Client: The target is a Rieske domain-containing protein from Cytophagales: MKTFTLGQSREQVMALIPDRGIKLVQLGTVKICVSRLGNEFFAFETLCPHQKTPLHQGQVTGLAEVICPLHHFRFDLHTGQVRSGNCAELKVYKNLLCEEGLQIFI

The starting nanobody, numbered sequentially along its chain, is: QLQLVESGGGLVQAGGSLRLSCTASGSADNMGWFRQGPGKEREFVAVIDVEIGIPVYVDSVKGRFTISRDNAKNTLYLQMNSLKSEDTAVYYCAASVDDDWADWDYWGKGTRVTVSS

The predicted pose of the binder on its target:
């Protein structure tokens, strides 16, 4: 398990990742998506399990889902479970927002 | 071919500070710092993305090191404070241009940092 810290403060992370935004984030030798809904953050793999469409081009809903931009498959951001579509689950990563920034565990 | 030239390394006492610089010959999607200590494998230190500007740090340097970037000068910085003997390493600047995978395609020759007790 490798641990990374995004940003240097809670305030900085909140400012850099807009509400319902999805950002590509480099964690050492891998990239992931990071998104926010209100005060909650989500970390997940970059490519849609269905046809490898980049998920940072998708949308986050108020129900904590990411929608793939190609076929509009929907994935639960807490669990990665498919809410709409027929494909493998989305890989999600644990995170913890601290005063020092957003910790991401991969 | 992107060229990366590091500078700013040196000998410093524990608790001291150094600022590393890396000048790139052009743009890259990500730029970052890696280091290799004596007898150790190269390890990730910090990265900053060109578009978003969100820094990411390995846990062992958080709160002590600050990565920043001057896009107008194509220059990456690493401010290293509260240095410890464990920070002794050759520090390498790295860059990637491929958004799909985190491959580090370009590397500088490194700048040596020695932290004495």
């Amino acid at each position: 398990m490798k641990t990374f810290t995004l940003g240097q403060s809670r305030e900085q992370v909140m400012a850099l990742i807009p509400d319902r935004g999805i950002k590509l984030v480099q964690l050492g030798t891998v990239k992931i998506c990071v998104s926010r809904l209100g005060n909650e953050f989500f970390a997940f793999e970059t490519l849609c399990p269905h046809q490898k469409t980049p998920l940072h081009q998708g949308q986050v809903t108020g129900l904590a889902e990411v929608i793939c931009p190609l076929h509009h498959f929907r994935f639960d951001l807490h669990t990665g479970q498919v809410r709409s579509g027929n494909c493998a689950e989305l890989k999600v990563y644990k995170n913890l927002l601290c005063e020092e920034g957003l910790q991401i565990f991969i | 071919q992107l060229q990366l030239v590091e500078s700013g390394g040196g000998l410093v006492q524990a608790g001291g500070s150094l600022r590393l610089s890396c000048t790139a010959s052009g743009s890259a999607d990500n730029m970052g710092w890696f280091r290799q200590g004596p007898g150790k494998e190269r390890e990730f230190v910090a990265v900053i993305d060109v578009e978003i500007g969100i820094p990411v740090y390995v846990d062992s340097v958080k709160g002590r090191f600050t990565i920043s970037r001057d896009n107008a000068k194509n220059t990456l910085y690493l401010q290293m404070n509260s240095l410890k003997s464990e920070d002794t390493a050759v520090y390498y600047c790295a860059a990637s241009v491929d958004d799909d995978w985190a491959d580090w395609d370009y590397w500088g020759k490194g700048t040596r940092v020695t932290v004495s007790s």

Consultant: All structures and binding outcomes here are computed predictions, with no measurements behind them.

Client: Is binding gained or reduced with N30Y/V56Y in the nanobody?

Consultant: Reduced, by prediction. Neither the start nor this mutant has a reliable pose, so contacts cannot explain why.

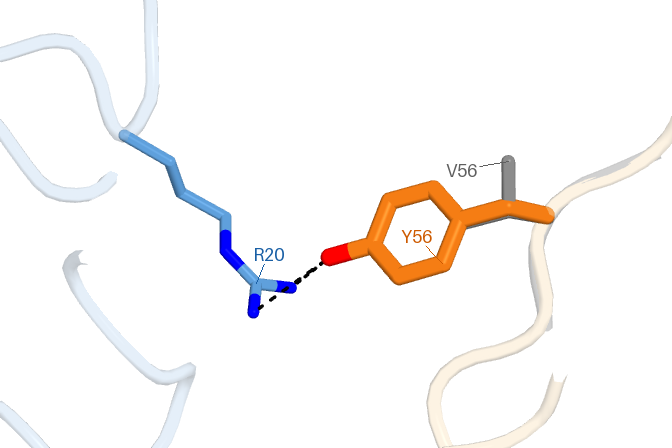
V56Y near target R20, with the old binder laid onto the new pose; the old side chain is gray, the new one orange and target residues blue. Only one of the repeated predictions is pictured each time, with dashes for its possible hydrogen bonds; a bond that most other predictions lack is treated as absent in the text.

Client: How would you categorise V56Y/D99I: affinity-enhancing, affinity-reducing or affinity-neutral?

Consultant: Affinity-reducing in the model. The binder's placement remains too uncertain to interpret.

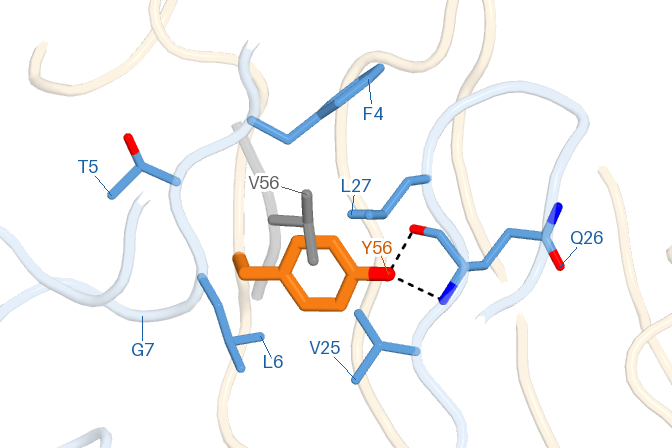
V56Y with target F4 to G7 and V25 to L27.

Client: What is the binding consequence of V56Y/D99P?

Consultant: Decline, as predicted against the start, again without a dependable pose. The start remains the parent, the best design so far and the base for the next mutant.

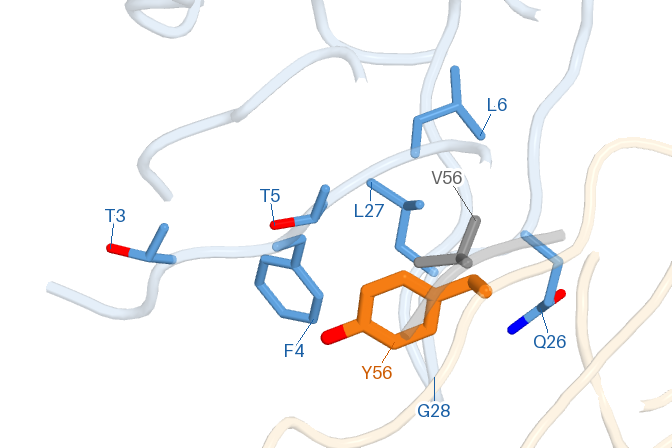
V56Y with target T3 to L6 and Q26 to G28.

Client: Does I54L/D100E do anything to binding at all?

Consultant: Yes, it greatly strengthens predicted binding, and this becomes the parent. A credible pose appears, with binder L54 against target L6, L16 and I17. Binder E100 rests on target L24 and hydrogen-bonds to H56, with a backbone bond to K31. Leucine may fit that hydrophobic patch better, and glutamate reaches farther than aspartate, but neither swap is isolated.

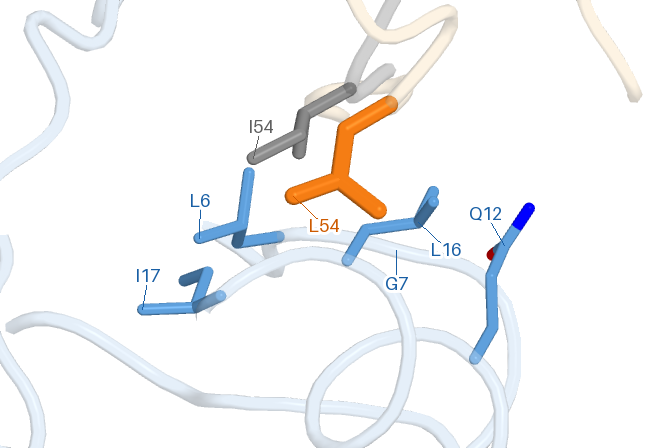
I54L with target L6, G7, Q12, L16 and I17.

Client: Is binding gained or reduced with V56Y/W101G?

Consultant: Reduced, in the model. Binder V56 contacts target F4, L6 and L27, whereas tyrosine trades L6 for T5. Glycine replaces W101's packing against target T46, L47 and P54 with a backbone bond to K31. The pose moves, and although binder E51 gains a salt bridge to target K23, binder Y57 loses its hydrogen bonds to target T5 and Q8.

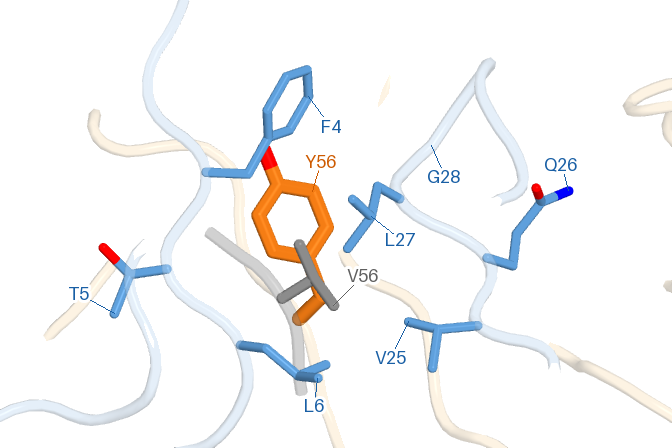
V56Y with target F4 to L6 and V25 to G28.

Client: Is N30D/D99E affinity-enhancing, reducing or neutral?

Consultant: Strongly affinity-enhancing by prediction, so both swaps carry forward. Binder N30 only grazes target Q26 and K31, while D30 packs against Q26 and forms a salt bridge with K31. Binder position 99 keeps its backbone bond to that lysine, and W101 adds another. Binder F34 and F44 also reach target G28 and L27, respectively. Pairing the lysine's charge is a plausible cause, though D99E may contribute.

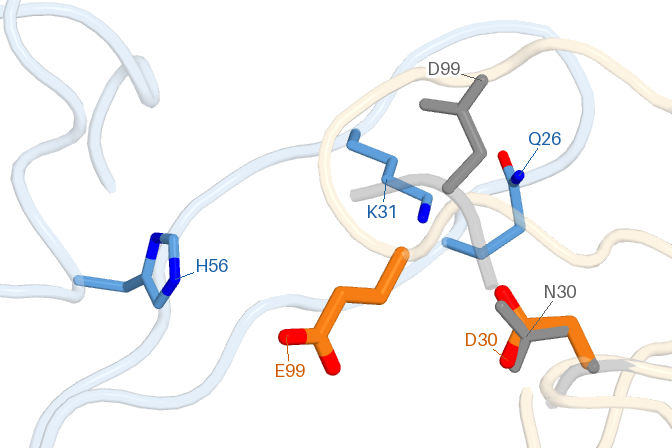
N30D/D99E with target Q26, K31 and H56, the old binder laid onto the new pose.

Client: What verdict describes the effect of L54V/E100R?

Consultant: Decline, and a large one computationally. The shorter valine touches target Q12 and L16 but loses L6 and I17, probably underfilling the patch. Of binder E100's several faint contacts, arginine retains only target K31, whose like charge may repel it.

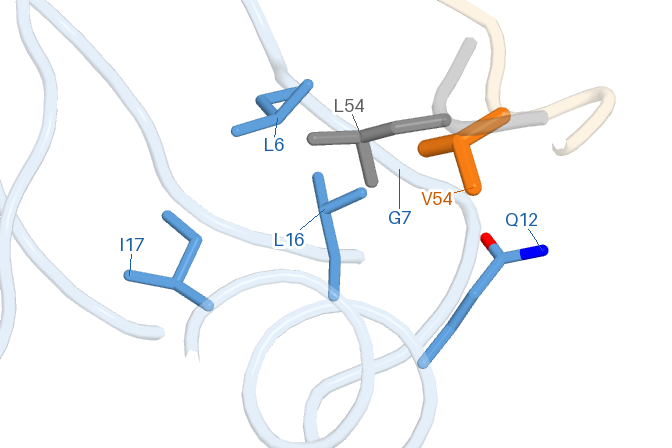
L54V with target L6, G7, Q12, L16 and I17.

Client: Does L54E/V56T affect binding?

Consultant: Yes, it sharply weakens predicted binding, and no trustworthy pose remains. In the parent, L54 and V56 together cover target F4, L6, L16 and I17. Charged and polar replacements presumably cost too much to bury against that oily surface.

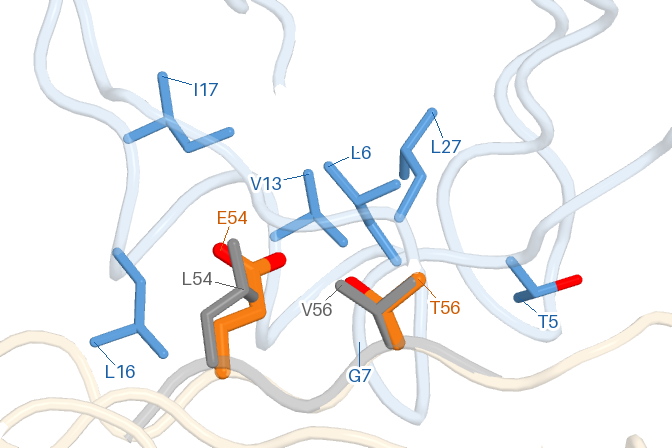
L54E/V56T laid onto the parent's pose, with target residues including L6, L16, I17 and L27.

Client: Is binding gained or reduced with A102N/W104N?

Consultant: Greatly reduced, the model says. Binder A102 sits against target V30, while binder W104 lies on target Q26 and hydrogen-bonds to the G28 backbone. Neither asparagine holds a consistent contact. Binder W101 picks up target Q26, apparently without making up for the lost packing.

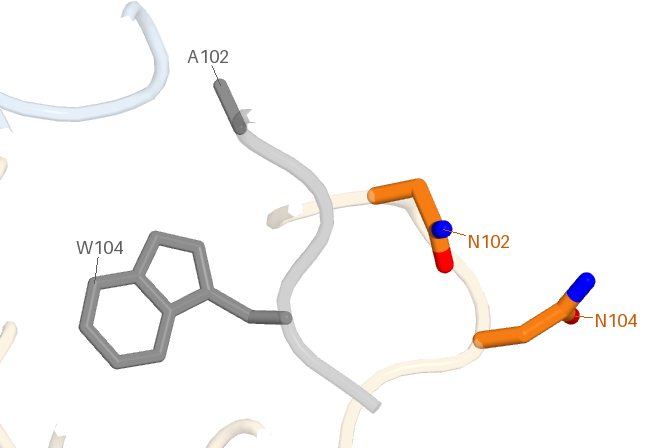
A102N/W104N, the old binder laid onto the new pose, with no target residue near enough to draw.

Client: How would you categorise I52V/L54Y?

Consultant: Affinity-reducing, by prediction. Either residue at binder position 52 only brushes target L16 and K23. Tyrosine at 54 keeps target L16 but loses L6 and I17, suggesting that its broad ring fits less well than leucine.

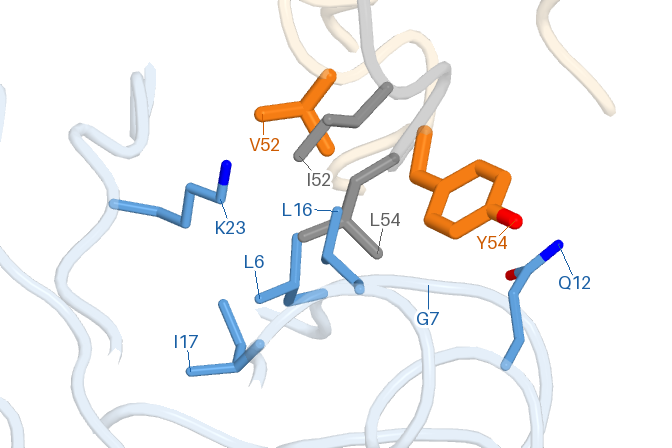
I52V/L54Y with target residues including L6, L16, I17 and K23.

Client: What follows from W101Y/W104H?

Consultant: Decline, predicted to be steep. Binder position 101 loses its backbone bond to target K31. Histidine at 104 hydrogen-bonds to target Q26 but gives up tryptophan's packing there and its bond to G28. The smaller ring may cover this loop poorly.

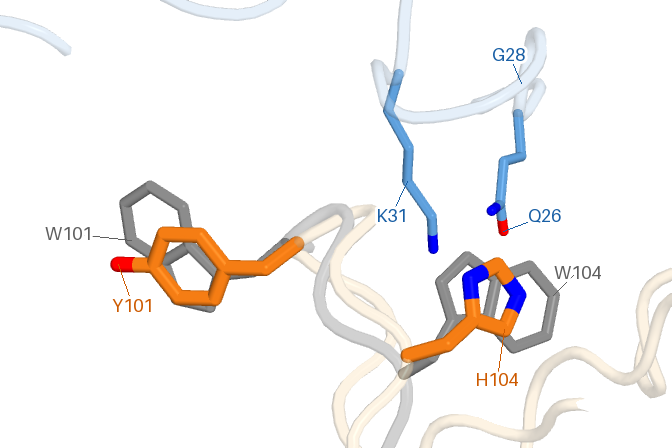
W101Y/W104H with target Q26, G28 and K31.

Client: Does V56Y/W101G do anything on the current parent?

Consultant: Yes, it greatly weakens modelled binding. Glycine preserves the backbone bond to target K31, and tyrosine adds target T5 and L27 to valine's contacts. However, binder F44 loses target F4 and L27, and binder F34 loses target G28. A bulkier residue may gain contacts at its neighbours' expense.

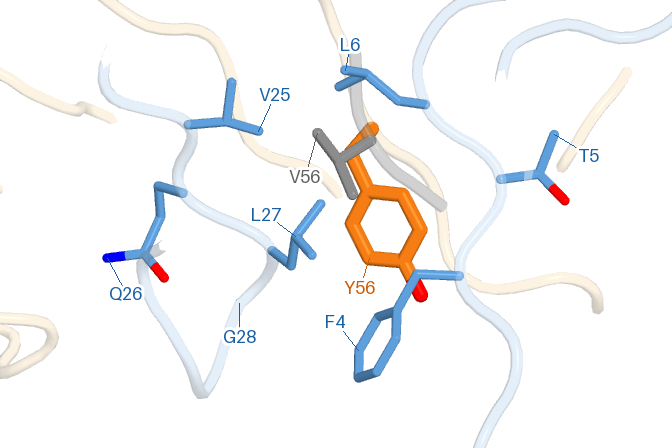
V56Y with target F4 to L6 and V25 to G28.

Client: Is binding gained or reduced with V47S/P55N?

Consultant: Neither; predicted binding is about unchanged, and the parent stays. Serine loosens valine's contact with target Q26, while asparagine keeps proline's backbone-to-backbone bond with target G7 and its packing against Q8. That bond needs no particular side chain, which may explain the tolerance.

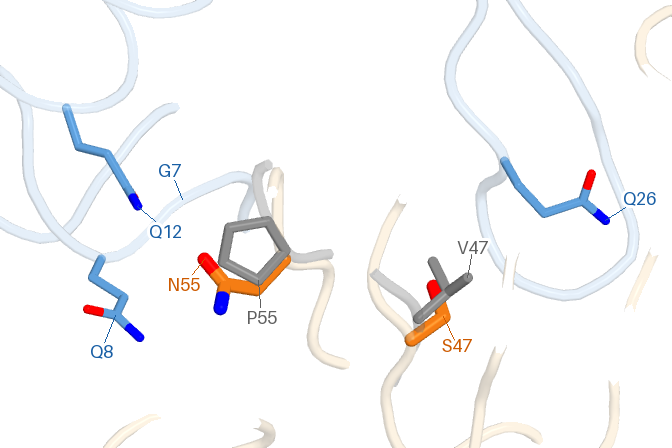
V47S/P55N with target G7, Q8, Q12 and Q26.

Client: Which category fits V56Y/W101K?

Consultant: Strongly affinity-reducing in the model. Lysine retains the backbone bond to target K31, though it brings a like charge nearby. Tyrosine gains target T5 and L27 but loses L6, and binder F34 and F44 again lose their packing, consistent with crowding at position 56.

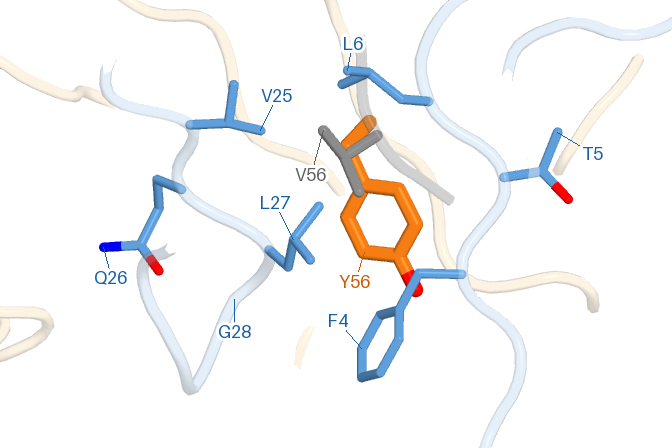
V56Y with target residues including F4, T5, L6 and L27.

Client: Can you describe V47I/G53I?

Consultant: Decline, a large predicted one. In the parent, V47 contacts target Q26 and G53 skims target Q12, but the mutant cannot be placed confidently. Added bulk or the loss of glycine's backbone freedom could be responsible; there are no contacts to settle it.

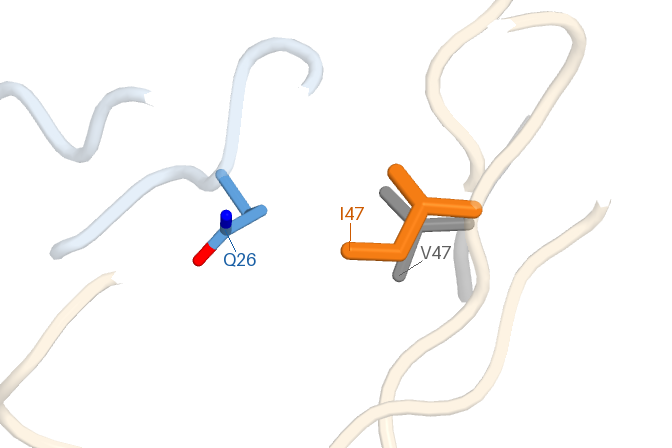
V47I with target Q26.

Client: Does W101G/W104Y change binding at all?

Consultant: Yes, it strengthens predicted binding, making this the new parent. Glycine keeps the backbone bond to target K31. Tyrosine preserves tryptophan's packing against target Q26 and its bond to the G28 backbone, and also settles against G28 and T29. Binder V56 regains target L27. Since W101G fares worse when paired with V56Y, the accompanying swap evidently matters.

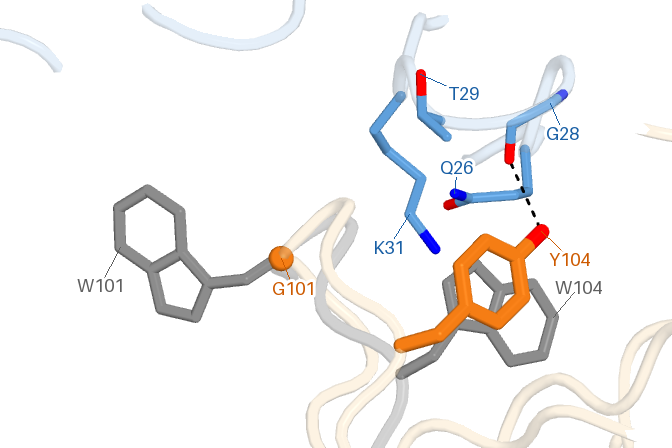
W101G/W104Y with target Q26, G28, T29 and K31.

Client: Is binding gained or reduced with D30Y/V47M?

Consultant: Much reduced, by prediction. Tyrosine touches target Q26 but forfeits the salt bridge to K31, while methionine contacts Q26 as valine does. Binder A102 also loses target K31. This supports a role for the charge pair without isolating it.

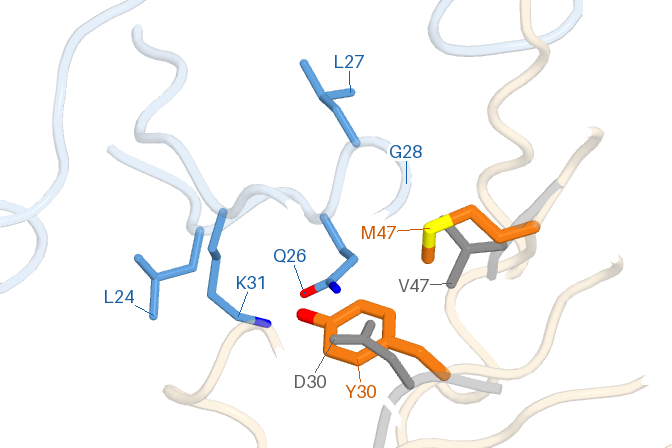
D30Y/V47M with target L24, Q26, L27, G28 and K31.

Client: How would you categorise M31L/V56Y?

Consultant: Strongly affinity-reducing, as computed. Binder position 31 has no lasting target contact either way. Tyrosine at 56 exchanges target L6 for T5 and G28, while binder F44 loses target F4 and binder Y57 loses its backbone bond to target T5. The ring may disturb the backbone pairing, though M31L could act indirectly.

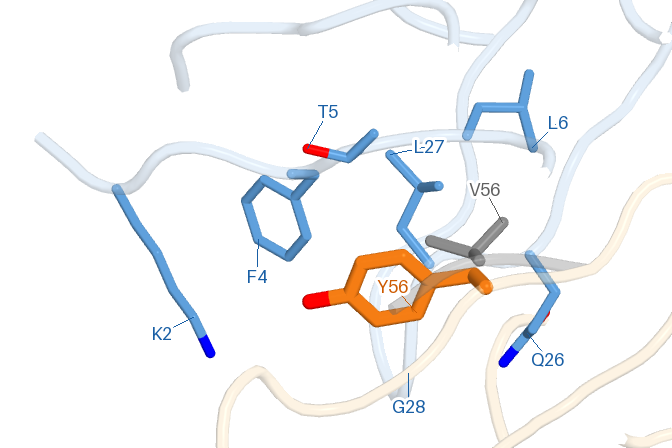
V56Y with target K2, F4 to L6 and Q26 to G28.

Client: What is the consequence of L54M/E100Y?

Consultant: None, or nearly none, is predicted, so the parent stays. Methionine keeps leucine's contacts with target L6 and L16 and adds V13 and I17, as a flexible hydrophobic chain might. Tyrosine keeps glutamate's contact with target H56 and trades target P54 for L24. Binder E99 and A102 lose some packing, perhaps offsetting any gain.

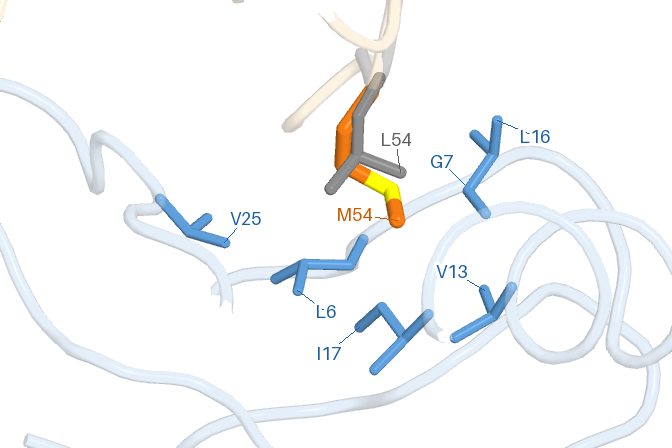
L54M with target L6, G7, V13, L16, I17 and V25.

Client: Which design is best overall?

Consultant: The one carrying N30D/I54L/D99E/D100E/W101G/W104Y, which has a confident modelled interface and is predicted to bind far better than the start: QLQLVESGGGLVQAGGSLRLSCTASGSADDMGWFRQGPGKEREFVAVIDVEIGLPVYVDSVKGRFTISRDNAKNTLYLQMNSLKSEDTAVYYCAASVDEEGADYDYWGKGTRVTVSS

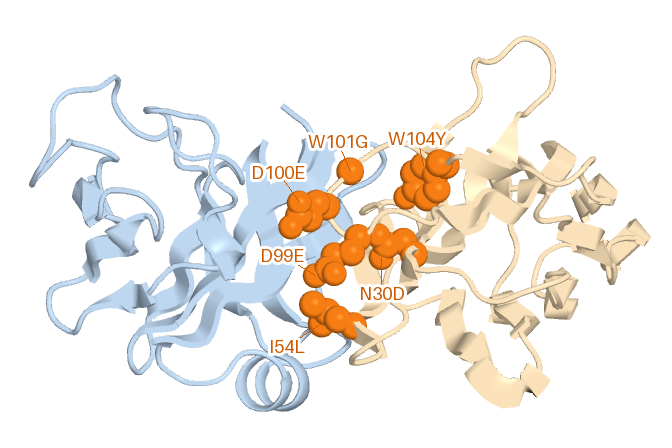
The whole final complex, with the target pale blue, the binder pale orange and side chains that differ from the start as orange spheres.

Client: What does this target want from a binder?

Consultant: The predictions favor aliphatic side chains on its hydrophobic patch: leucine, or perhaps methionine, at binder 54 against target L6 and L16, and compact valine at binder 56 against target F4, L6 and L27. Alongside, binder P55 and Y57 pair their backbones with target G7 and T5, while binder F34 and F44 cover target T29, F4 and G28.

Around target K31, they favor aspartate at binder 30 for a salt bridge, plus backbone bonds from binder 99 and 101, where glycine suffices. Small binder A102 fits against target V30 and K31. At binder 104, they favor a large aromatic that can hydrogen-bond, such as tyrosine, over target Q26, G28 and T29.

Because swaps come in pairs, single-position lessons are inferences. Still, the predictions argue against valine, tyrosine or glutamate at binder 54, losing the acid at 30, and small polar residues at 104. Most consistently, they disfavor tyrosine at binder 56, where every mutant carrying it falls below its parent.